# Side-chain changes in a minibinder against a Brevundimonas DUF3617 family protein

The site on this Brevundimonas DUF3617 family protein posed a problem of mixed chemistry. Acidic side chains lay among arginines, small polar groups and exposed hydrophobic residues, all of which a 91-residue minibinder had to accommodate.

Target sequence: MKKSIIVLSAVAGLAASPALAENWNVISRSSATAFMVDVDSIAQADGVTSARLARVPAKGEPTDLSHSIGTVSFRCAANQSKAGEEVYYGPDGAEQERIDDGYDFEPIVRNSLDSYVKEIVCEDKRGTAAFPTIRAFIEAGRPDSR

Starting binder sequence: SIIERLRELRRRDPAAYRELVREIRRRARHIVDRLPIDESWKNPDSLDPQVLEIDLLDRILLAQPADVPDVMRDYYRRSGGNTSILERLVN

Co-folded model of the target and the binder:
Amino acid sequence: MKKSIIVLSAVAGLAASPALAENWNVISRSSATAFMVDVDSIAQADGVTSARLARVPAKGEPTDLSHSIGTVSFRCAANQSKAGEEVYYGPDGAEQERIDDGYDFEPIVRNSLDSYVKEIVCEDKRGTAAFPTIRAFIEAGRPDSR
Amino acid sequence: SIIERLRELRRRDPAAYRELVREIRRRARHIVDRLPIDESWKNPDSLDPQVLEIDLLDRILLAQPADVPDVMRDYYRRSGGNTSILERLVN
């Protein structure tokens, strides 16, 4: 009896790993911060389209996992955005704080960060680089998307 | 000065300081997400006022709370003594 067939069925169970995969698309970078959108987090309900946006220090050791992840919501047709809850993670990657600012929808400023996030979230644009996790981006040396 | 007021508050009342830093971060995120940006803001040696403001706001968002006054001091020096945005963040 070949146990390999049973093992192959277990390998098919590994195909469920995509449910664990995030997809962090690098959208912009300042001198201090890399910005990434999890394109697998894009969700639409009640005329609102939302996604997760990460802020990662542009410089730092591969072992420094400091970053933040926030929800950004869009009324795409109205050209409005709203910042939602932000979660801050320390150097060890553990959650330190959670802040919900209670902002309302506001007009998106042309050429602002939110305008670039809107292109990805509302218009299905993509950057040139993507990472399966924030940790993978940091451990890769925080590469400039160019 | 604003920076010395923050340092004094941090020493005198750490809980109130932490709540003020939460508000400073809230304001910083709202401002930086709405600033016009372009590829020139990637230059770490730039002294362009808008680039310095973006750098300040981005660093405040990810700095440890205790380090916020030092981040503001760095901006103050690099901007040639500009306090305008520091006032907006603290007051």
């Amino acid at each position: 009896m070949k146990k390999s067939i049973i093992v192959l069925s277990a390998v098919a169970g590994l195909a469920a790993s995509p449910a664990l995969a995030e997809n962090w698309n690098v959208i912009s970078r300042s001198s201090a911060t890399a910005f990434m959108v999890d394109v697998d987090s894009i969700a639409q309900a009640d005329g609102v389209t939302s996604a997760r946006l990460a802020r990662v220090p542009a410089k730092g050791e591969p072992t420094d996992l400091s970053h933040s992840i926030g929800t950004v919501s869009f009324r795409c047709a109205a050209n409005q955005s709203k910042a939602g809850e932000e979660v801050y993670y320390g150097p060890d990657g553990a959650e330190q704080e959670r802040i919900d600012d209670g902002y309302d929808f506001e007009p998106i400023v042309r050429n602002s960060l939110d305008s670039y996030v809107k292109e990805i979230v509302c218009e299905d644009k993509r950057g040139t680089a993507a990472f399966p996790t924030i940790r993978a981006f940091i451990e890769a040396g925080r590469p400039d998307s160019r | 000065s604003i920076i010395e007021r923050l340092r004094e508050l941090r020493r005198r009342d750490p809980a109130a300081y932490r709540e003020l830093v939460r508000e400073i971060r809230r304001r910083a995120r709202h401002i930086v997400d709405r600033l016009p940006i372009d590829e020139s803001w990637k230059n770490p040696d730039s002294l362009d006022p808008q680039v310095l403001e973006i750098d300040l706001l981005d660093r405040i968002l990810l700095a440890q709370p205790a380090d916020v006054p030092d981040v503001m001091r760095d901006y103050y020096r690099r901007s040639g003594g500009n306090t305008s945005i520091l006032e907006r963040l603290v007051n």

All structures and binding effects described here were computed, not measured. Each variant was compared with the parent, the best design at that point. Residues belong to the binder unless marked as the target's.

## Variant 1

R25H + R34Q + L61H replaced arginines salt-bridged to target E97 and E106, respectively, and a leucine resting against target R55. The variant underperformed badly in silico. H25 only grazed target Y88, Q34 hydrogen-bonded to target E106, and H61 lay against target T33 and R55. These contacts probably could not make up for the lost charge pairs.

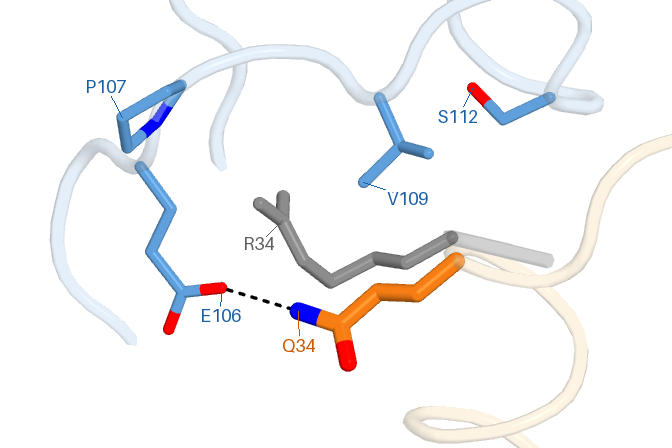
R34Q near target E106 and V109, with the old side chain gray, the new one orange and target residues blue. Throughout, dashed lines are the polar contacts of just the one model drawn; only those that persist from model to model count as bonds in the text.

## Variant 2

In R29S + P36S + I37K + D58E, R29 had paired with target E86 and D101, P36 and I37 had met the target's N111 loop, and D58 had hydrogen-bonded to target S30. The parent far outperformed this variant in silico. No reliable complex emerged, although lost salt bridges were one plausible cause.

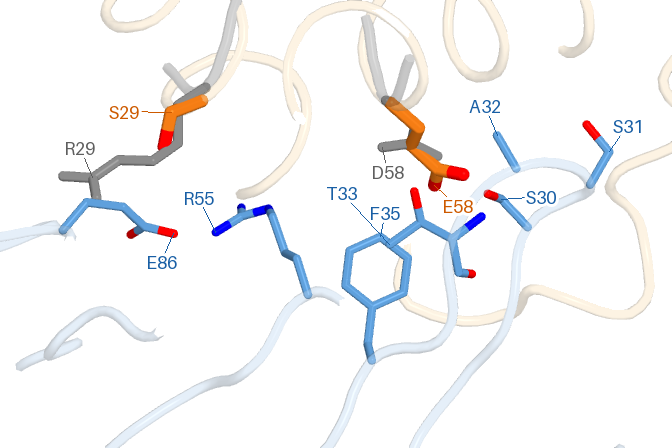
R29S and D58E, overlaid on the parent's pose, near target S30, R55 and E86.

## Variant 3

R26V + V32I + R34Q + K42R altered residues touching, in order, target D101 and Y103, R55 (faintly), E106 and V109, and R29. In silico it underperformed severely and could not be placed with confidence. Removing arginines that faced acidic target residues may have been responsible.

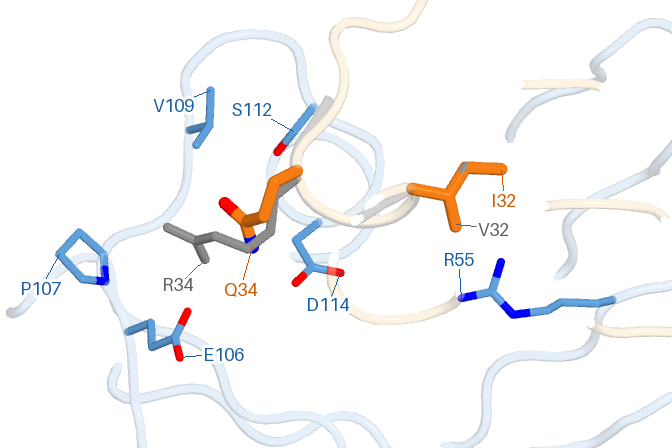
R34Q and V32I near target R55, E106 and V109.

## Variant 4

R22K + R34D + P36R changed the salt-bridge partners of target E97 and E106, plus a proline skimming the target's V109–S112 loop. It underperformed by a wide margin in silico, with no dependable pose. An aspartate facing target E106 could have turned attraction into repulsion.

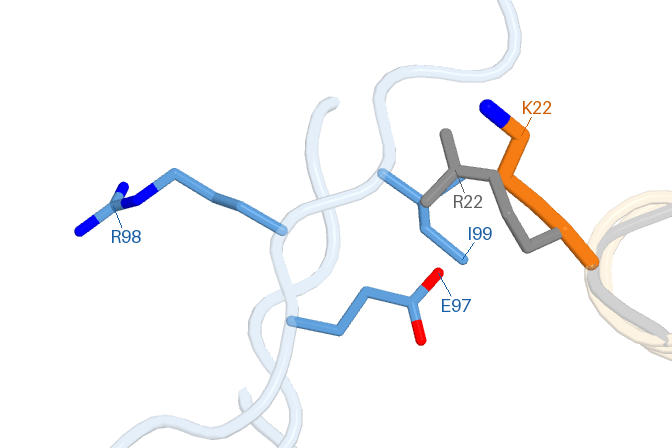
R22K, overlaid on the parent's pose, near target E97 and I99.

## Variant 5

Before H30R + D33S + S40P, H30 touched target Y103 and E106, D33 paired with target R55 but lay near target D114, and S40 had no steady contact. The variant outperformed the parent in silico, and all its mutations were carried forward. R30 formed a salt bridge with target E106, while S33 and P40 brushed target S112 and R146. The new charge pair and relief of acid–acid repulsion may both have helped, but neither was tested alone.

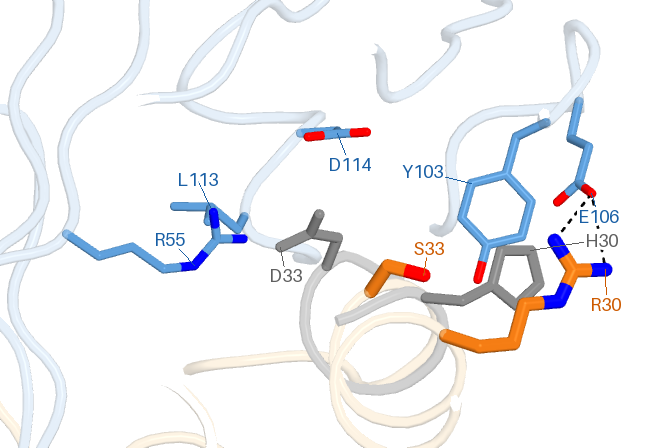
H30R and D33S near target R55, E106 and D114.

## Variant 6

R29V + P44G + D55Y replaced the arginine paired with target E86, a proline grazing target S31, and an aspartate hydrogen-bonded to that serine. This combination greatly underperformed in silico. V29 made only marginal contacts, the G44 backbone bonded to target S31, and Y55 leaned on target A32. Short, uncharged valine was probably a poor substitute opposite target E86.

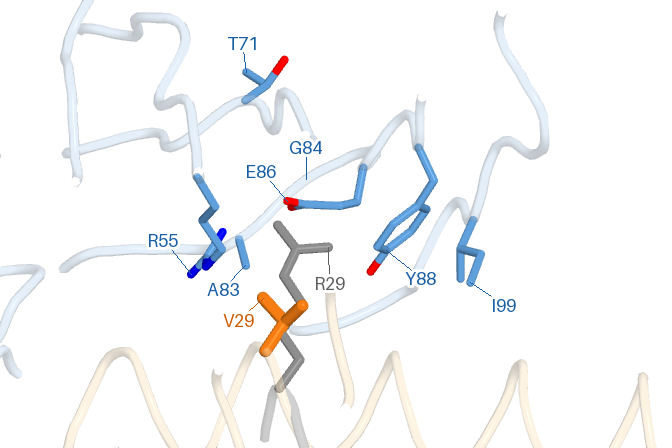
R29V near target R55, E86 and Y88.

## Variant 7

R26L + S33E + D55Q affected a salt bridge to target D101, a light contact with target S112 and a hydrogen bond to target S31. In silico, the parent strongly outperformed it. L26 packed against target I99 and D101, and Q55 retained the hydrogen bond. However, the salt bridges from positions 26 and 30 disappeared, suggesting a cost to making helix 2 less positive.

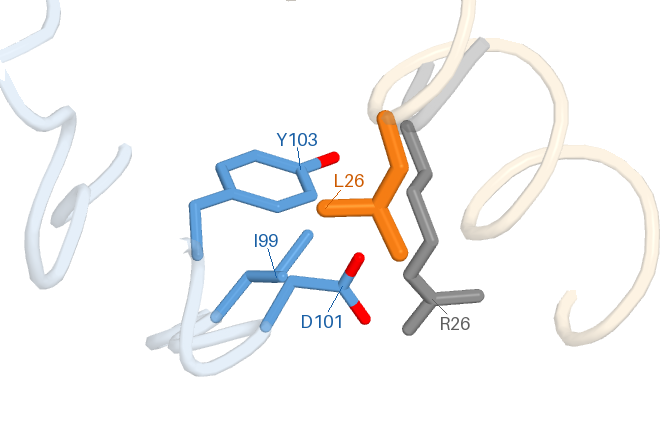
R26L near target I99, D101 and Y103.

## Variant 8

In R30A + E39Q + K42E + D58N, R30 and E39 had paired with target E106 and R146, K42 had grazed target R29, and D58 had bonded to target S30. The result underperformed heavily in silico. E42 gained a salt bridge to target R146, but A30, Q39 and N58 made little contact, and R34 lost its pairing with target E106. The losses apparently outweighed the gain.

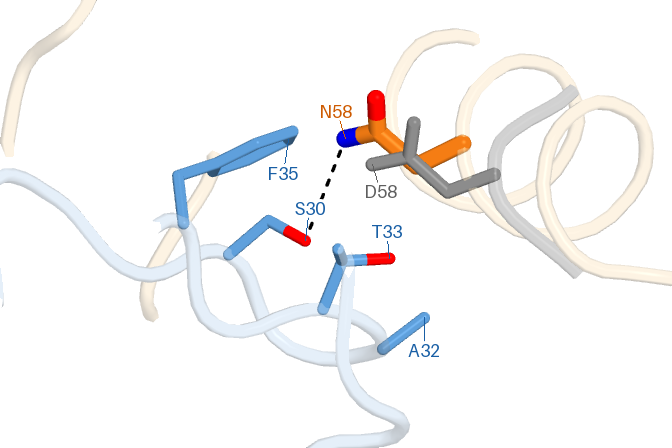
D58N near target S30, T33 and F35.

## Variant 9

E39I + W41I + D58P removed a glutamate contacting target Y116 and R146, along with a tryptophan and an aspartate that both met target S30. The variant underperformed sharply in silico, and its placement was uncertain. Besides losing the aspartate's hydrogen bond, proline may have distorted helix 3.

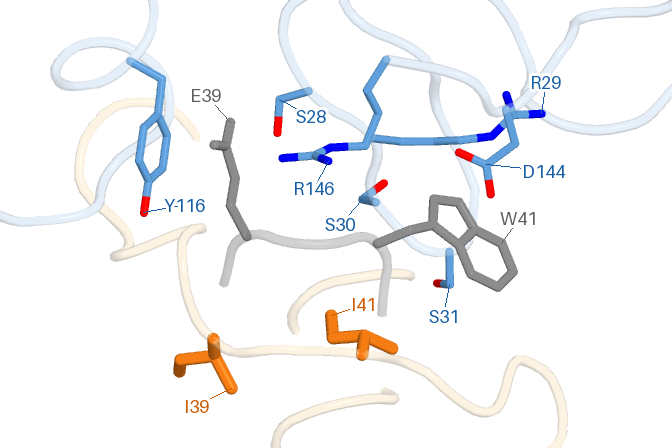
W41I and E39I, overlaid on the parent's pose, near target S30, Y116 and R146.

## Variant 10

I37L + K42I + D55R + R59V changed an isoleucine seated against target L113 and Y116, plus residues touching target R29 (lightly), S31 and A32. It underperformed in silico. L37 preserved the packing and a backbone bond to target N111 but lost the one to target Y116, while the other new residues made only glancing contacts. Lost hydrogen bonds at positions 37 and 55 plausibly contributed.

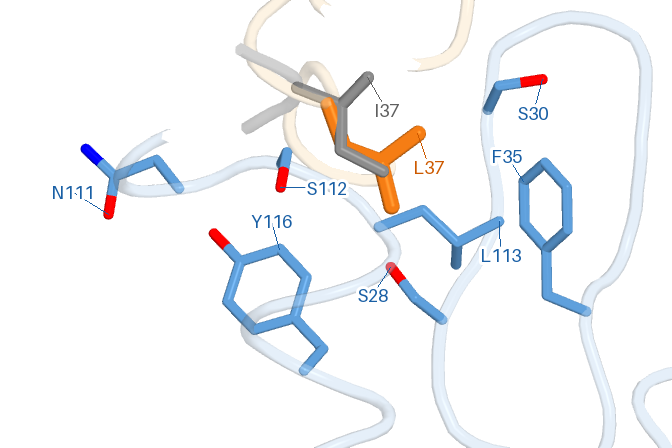
I37L near target N111, L113 and Y116.

## Variant 11

R29D + E39R + D55N + D58Y reversed the charges paired with target E86 and R146 and replaced the hydrogen-bond partners of target S31 and S30. The parent outperformed it by far in silico. No trustworthy pose was found, possibly because both reversals set like charges face to face.

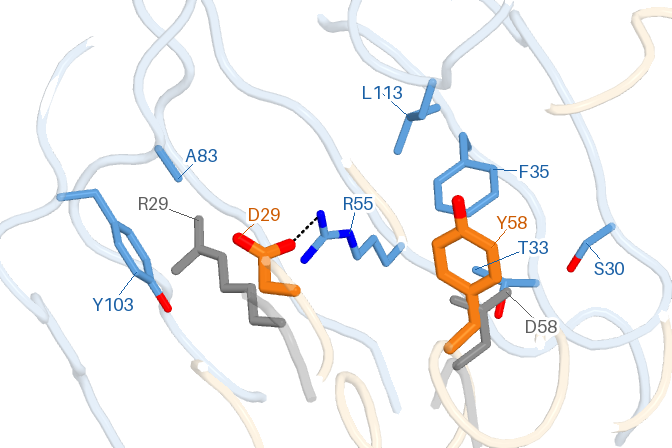
D58Y and R29D near target S30, F35 and R55.

## Variant 12

R22K + R34V + L35F + I37L involved arginines paired with target E97 and E106, a leucine brushing target S112, and the isoleucine against target Y116. In silico, the variant underperformed drastically and lacked a credible pose. As with earlier replacements of R34, losing the charge opposite target E106 was a possible cause.

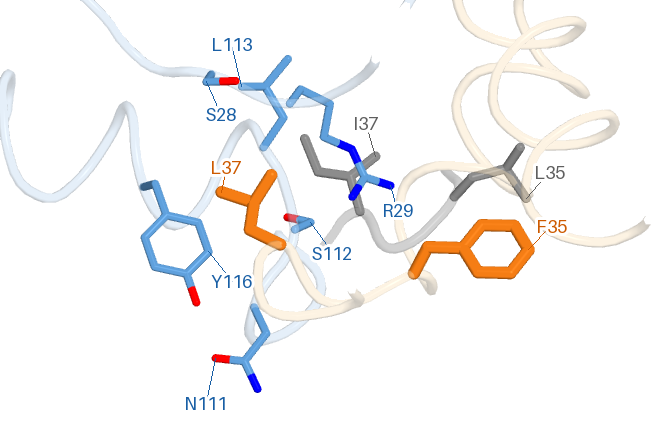
I37L and L35F near target N111, S112 and Y116.

## Variant 13

Before R26H + S33H + L62E, R26 paired with target D101, S33 grazed target S112, and L62 nestled among target R55, V56, P57, H67 and S68. The variant underperformed greatly in silico. Both histidines made hydrogen bonds, H26 to target D101 and Y103 and H33 to target D114, but E62 retained only target P57. A carboxylate probably suited the leucine's niche poorly, since burying charge is costly.

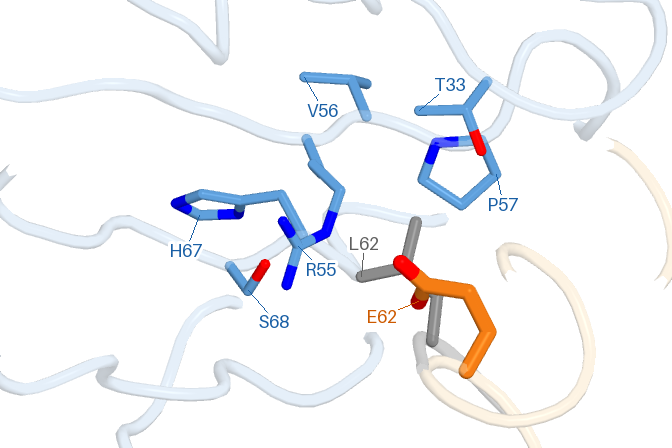
L62E near target V56, P57 and H67.

## Variant 14

R29Y + P36N + D38N + D58K replaced the partners of target E86 and S30 at positions 29 and 58, and loop residues lightly touching target N111 and Y116. It fell far short of the parent, underperforming in silico without a reliable pose. Losing the polar contacts of R29 and D58 offered a tentative explanation.

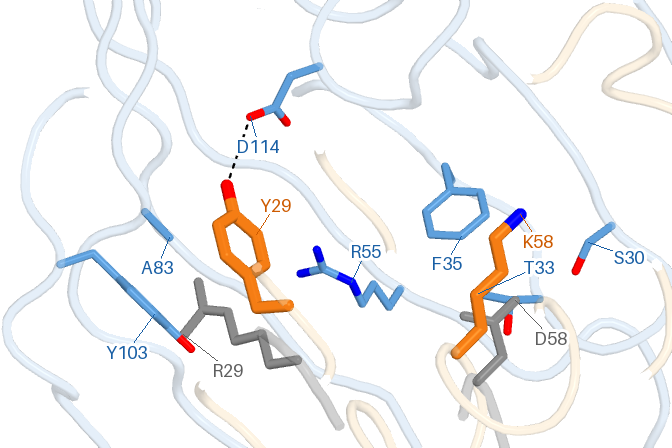
R29Y and D58K near target S30, R55 and Y103.

## Variant 15

In R22K + V32R + N43E + Q64E, R22 had engaged target E97 and I99, V32 had lacked steady contact, N43 had brushed target S31, and Q64 had met target P91 and Q96. This set outperformed the parent in silico and became the new parent. K22 preserved the salt bridge, R32 reached target F35, and R25 and R26 gained packing against target I99, while E43 and E64 made little contact. Broader packing along helix 2 may have explained the gain, though no mutation could be credited alone.

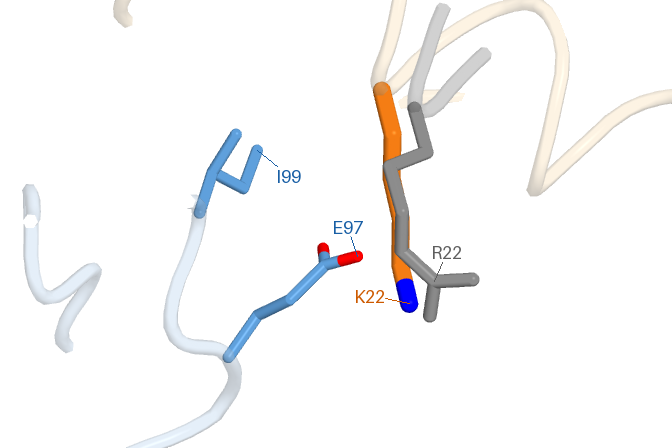
R22K near target E97 and I99.

## Variant 16

R30N + R32Q + L62I altered a salt bridge to target E106, a contact with target F35, and the leucine among target T33, R55, V56, P57 and H67. In silico it underperformed badly. Q32 kept its contact and bonded to target R55, but N30 lost the salt bridge and I62 reached only target A32 and P57. Both the missing charge and isoleucine's different branching could have mattered.

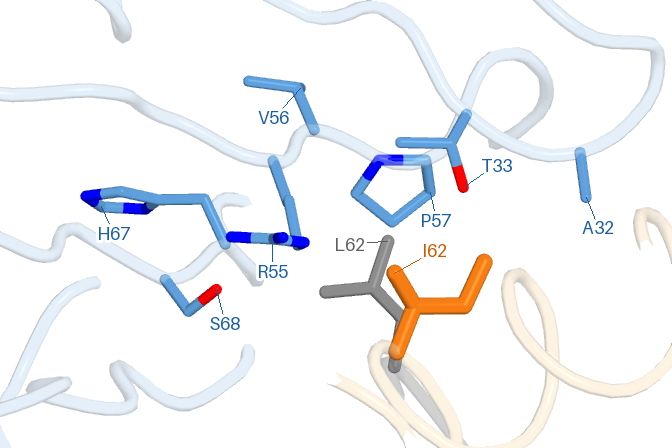
L62I near target A32, P57 and H67.

## Variant 17

Before L35I + W41Y + K42I, L35 skimmed target N111–L113, W41 lay against target R29, S30 and R146, and K42 had no stable partner. The variant outperformed the parent in silico and was carried forward. I35 remained peripheral, but Y41 hydrogen-bonded to the backbone of target V26 and packed along target I27–R29, while I42 formed a backbone bond with target R29. Together, the mutations appeared to seat the loop more closely against this target strand.

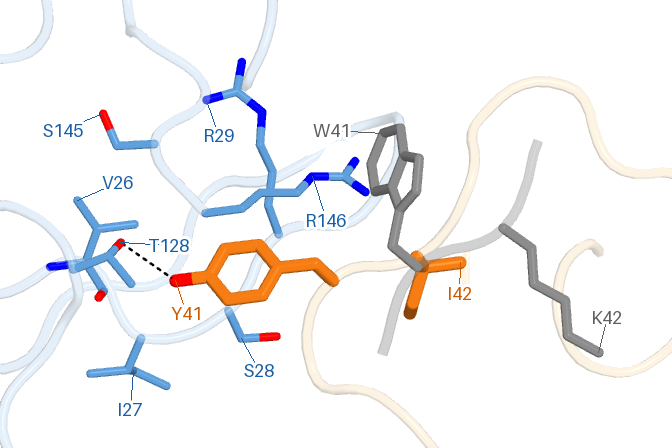
W41Y and K42I near target V26, S28, R29 and R146.

## Variant 18

R18I + R25K + E64L changed arginines paired with target E97, of which R25 also rested on target Y88 and I99, and a glutamate grazing target P91. The parent outperformed it widely in silico. With no dependable pose, weakened pairing around target E97 remained only a conjecture.

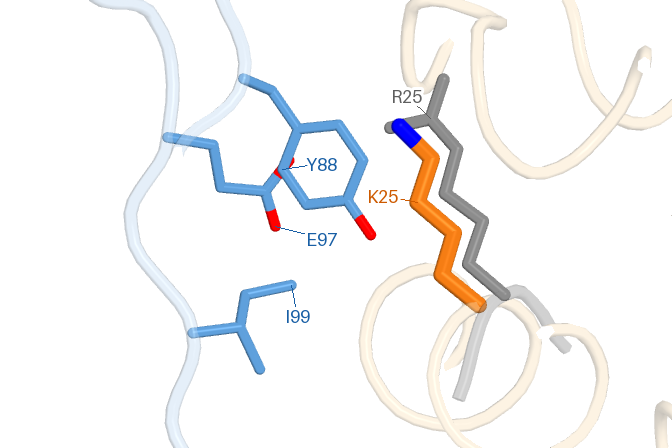
R25K near target Y88, E97 and I99.

## Final design and preferences of the site

Variant 17 was the best overall and far outperformed the starting design in silico. It carried R22K + H30R + V32R + D33S + L35I + S40P + W41Y + K42I + N43E + Q64E.

Final binder sequence: SIIERLRELRRRDPAAYRELVKEIRRRARRIRSRIPIDEPYIEPDSLDPQVLEIDLLDRILLAEPADVPDVMRDYYRRSGGNTSILERLVN

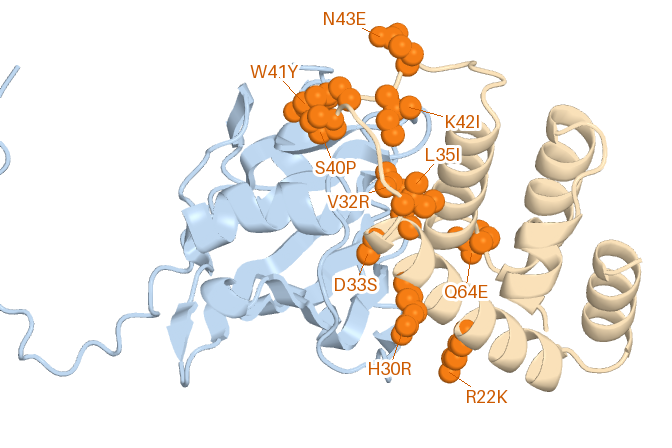
The final complex, with the target pale blue, the binder pale orange and side chains that differ from the start as orange spheres.

The final interface was confidently modelled, but because mutations came in groups, individual preferences remained inferences. The predictions favored long, positive side chains along helix 2: R18, K22 and R25 against target E97, R26 and R29 around target D101 and E86, and R30 and R34 against target E106. They also favored a small neutral residue at 33 and one at 32 long enough to reach target F35.

In the loop, the favored arrangement combined backbone hydrogen bonds from I37 and I42 with tyrosine packing at 41. On helix 3, it placed D55 and D58 at target S31 and S30, and leucine at 62 beside target P57 and H67. The predictions argued against removing or reversing helix 2's positive charges, replacing D58, or putting a charged or β-branched side chain at 62.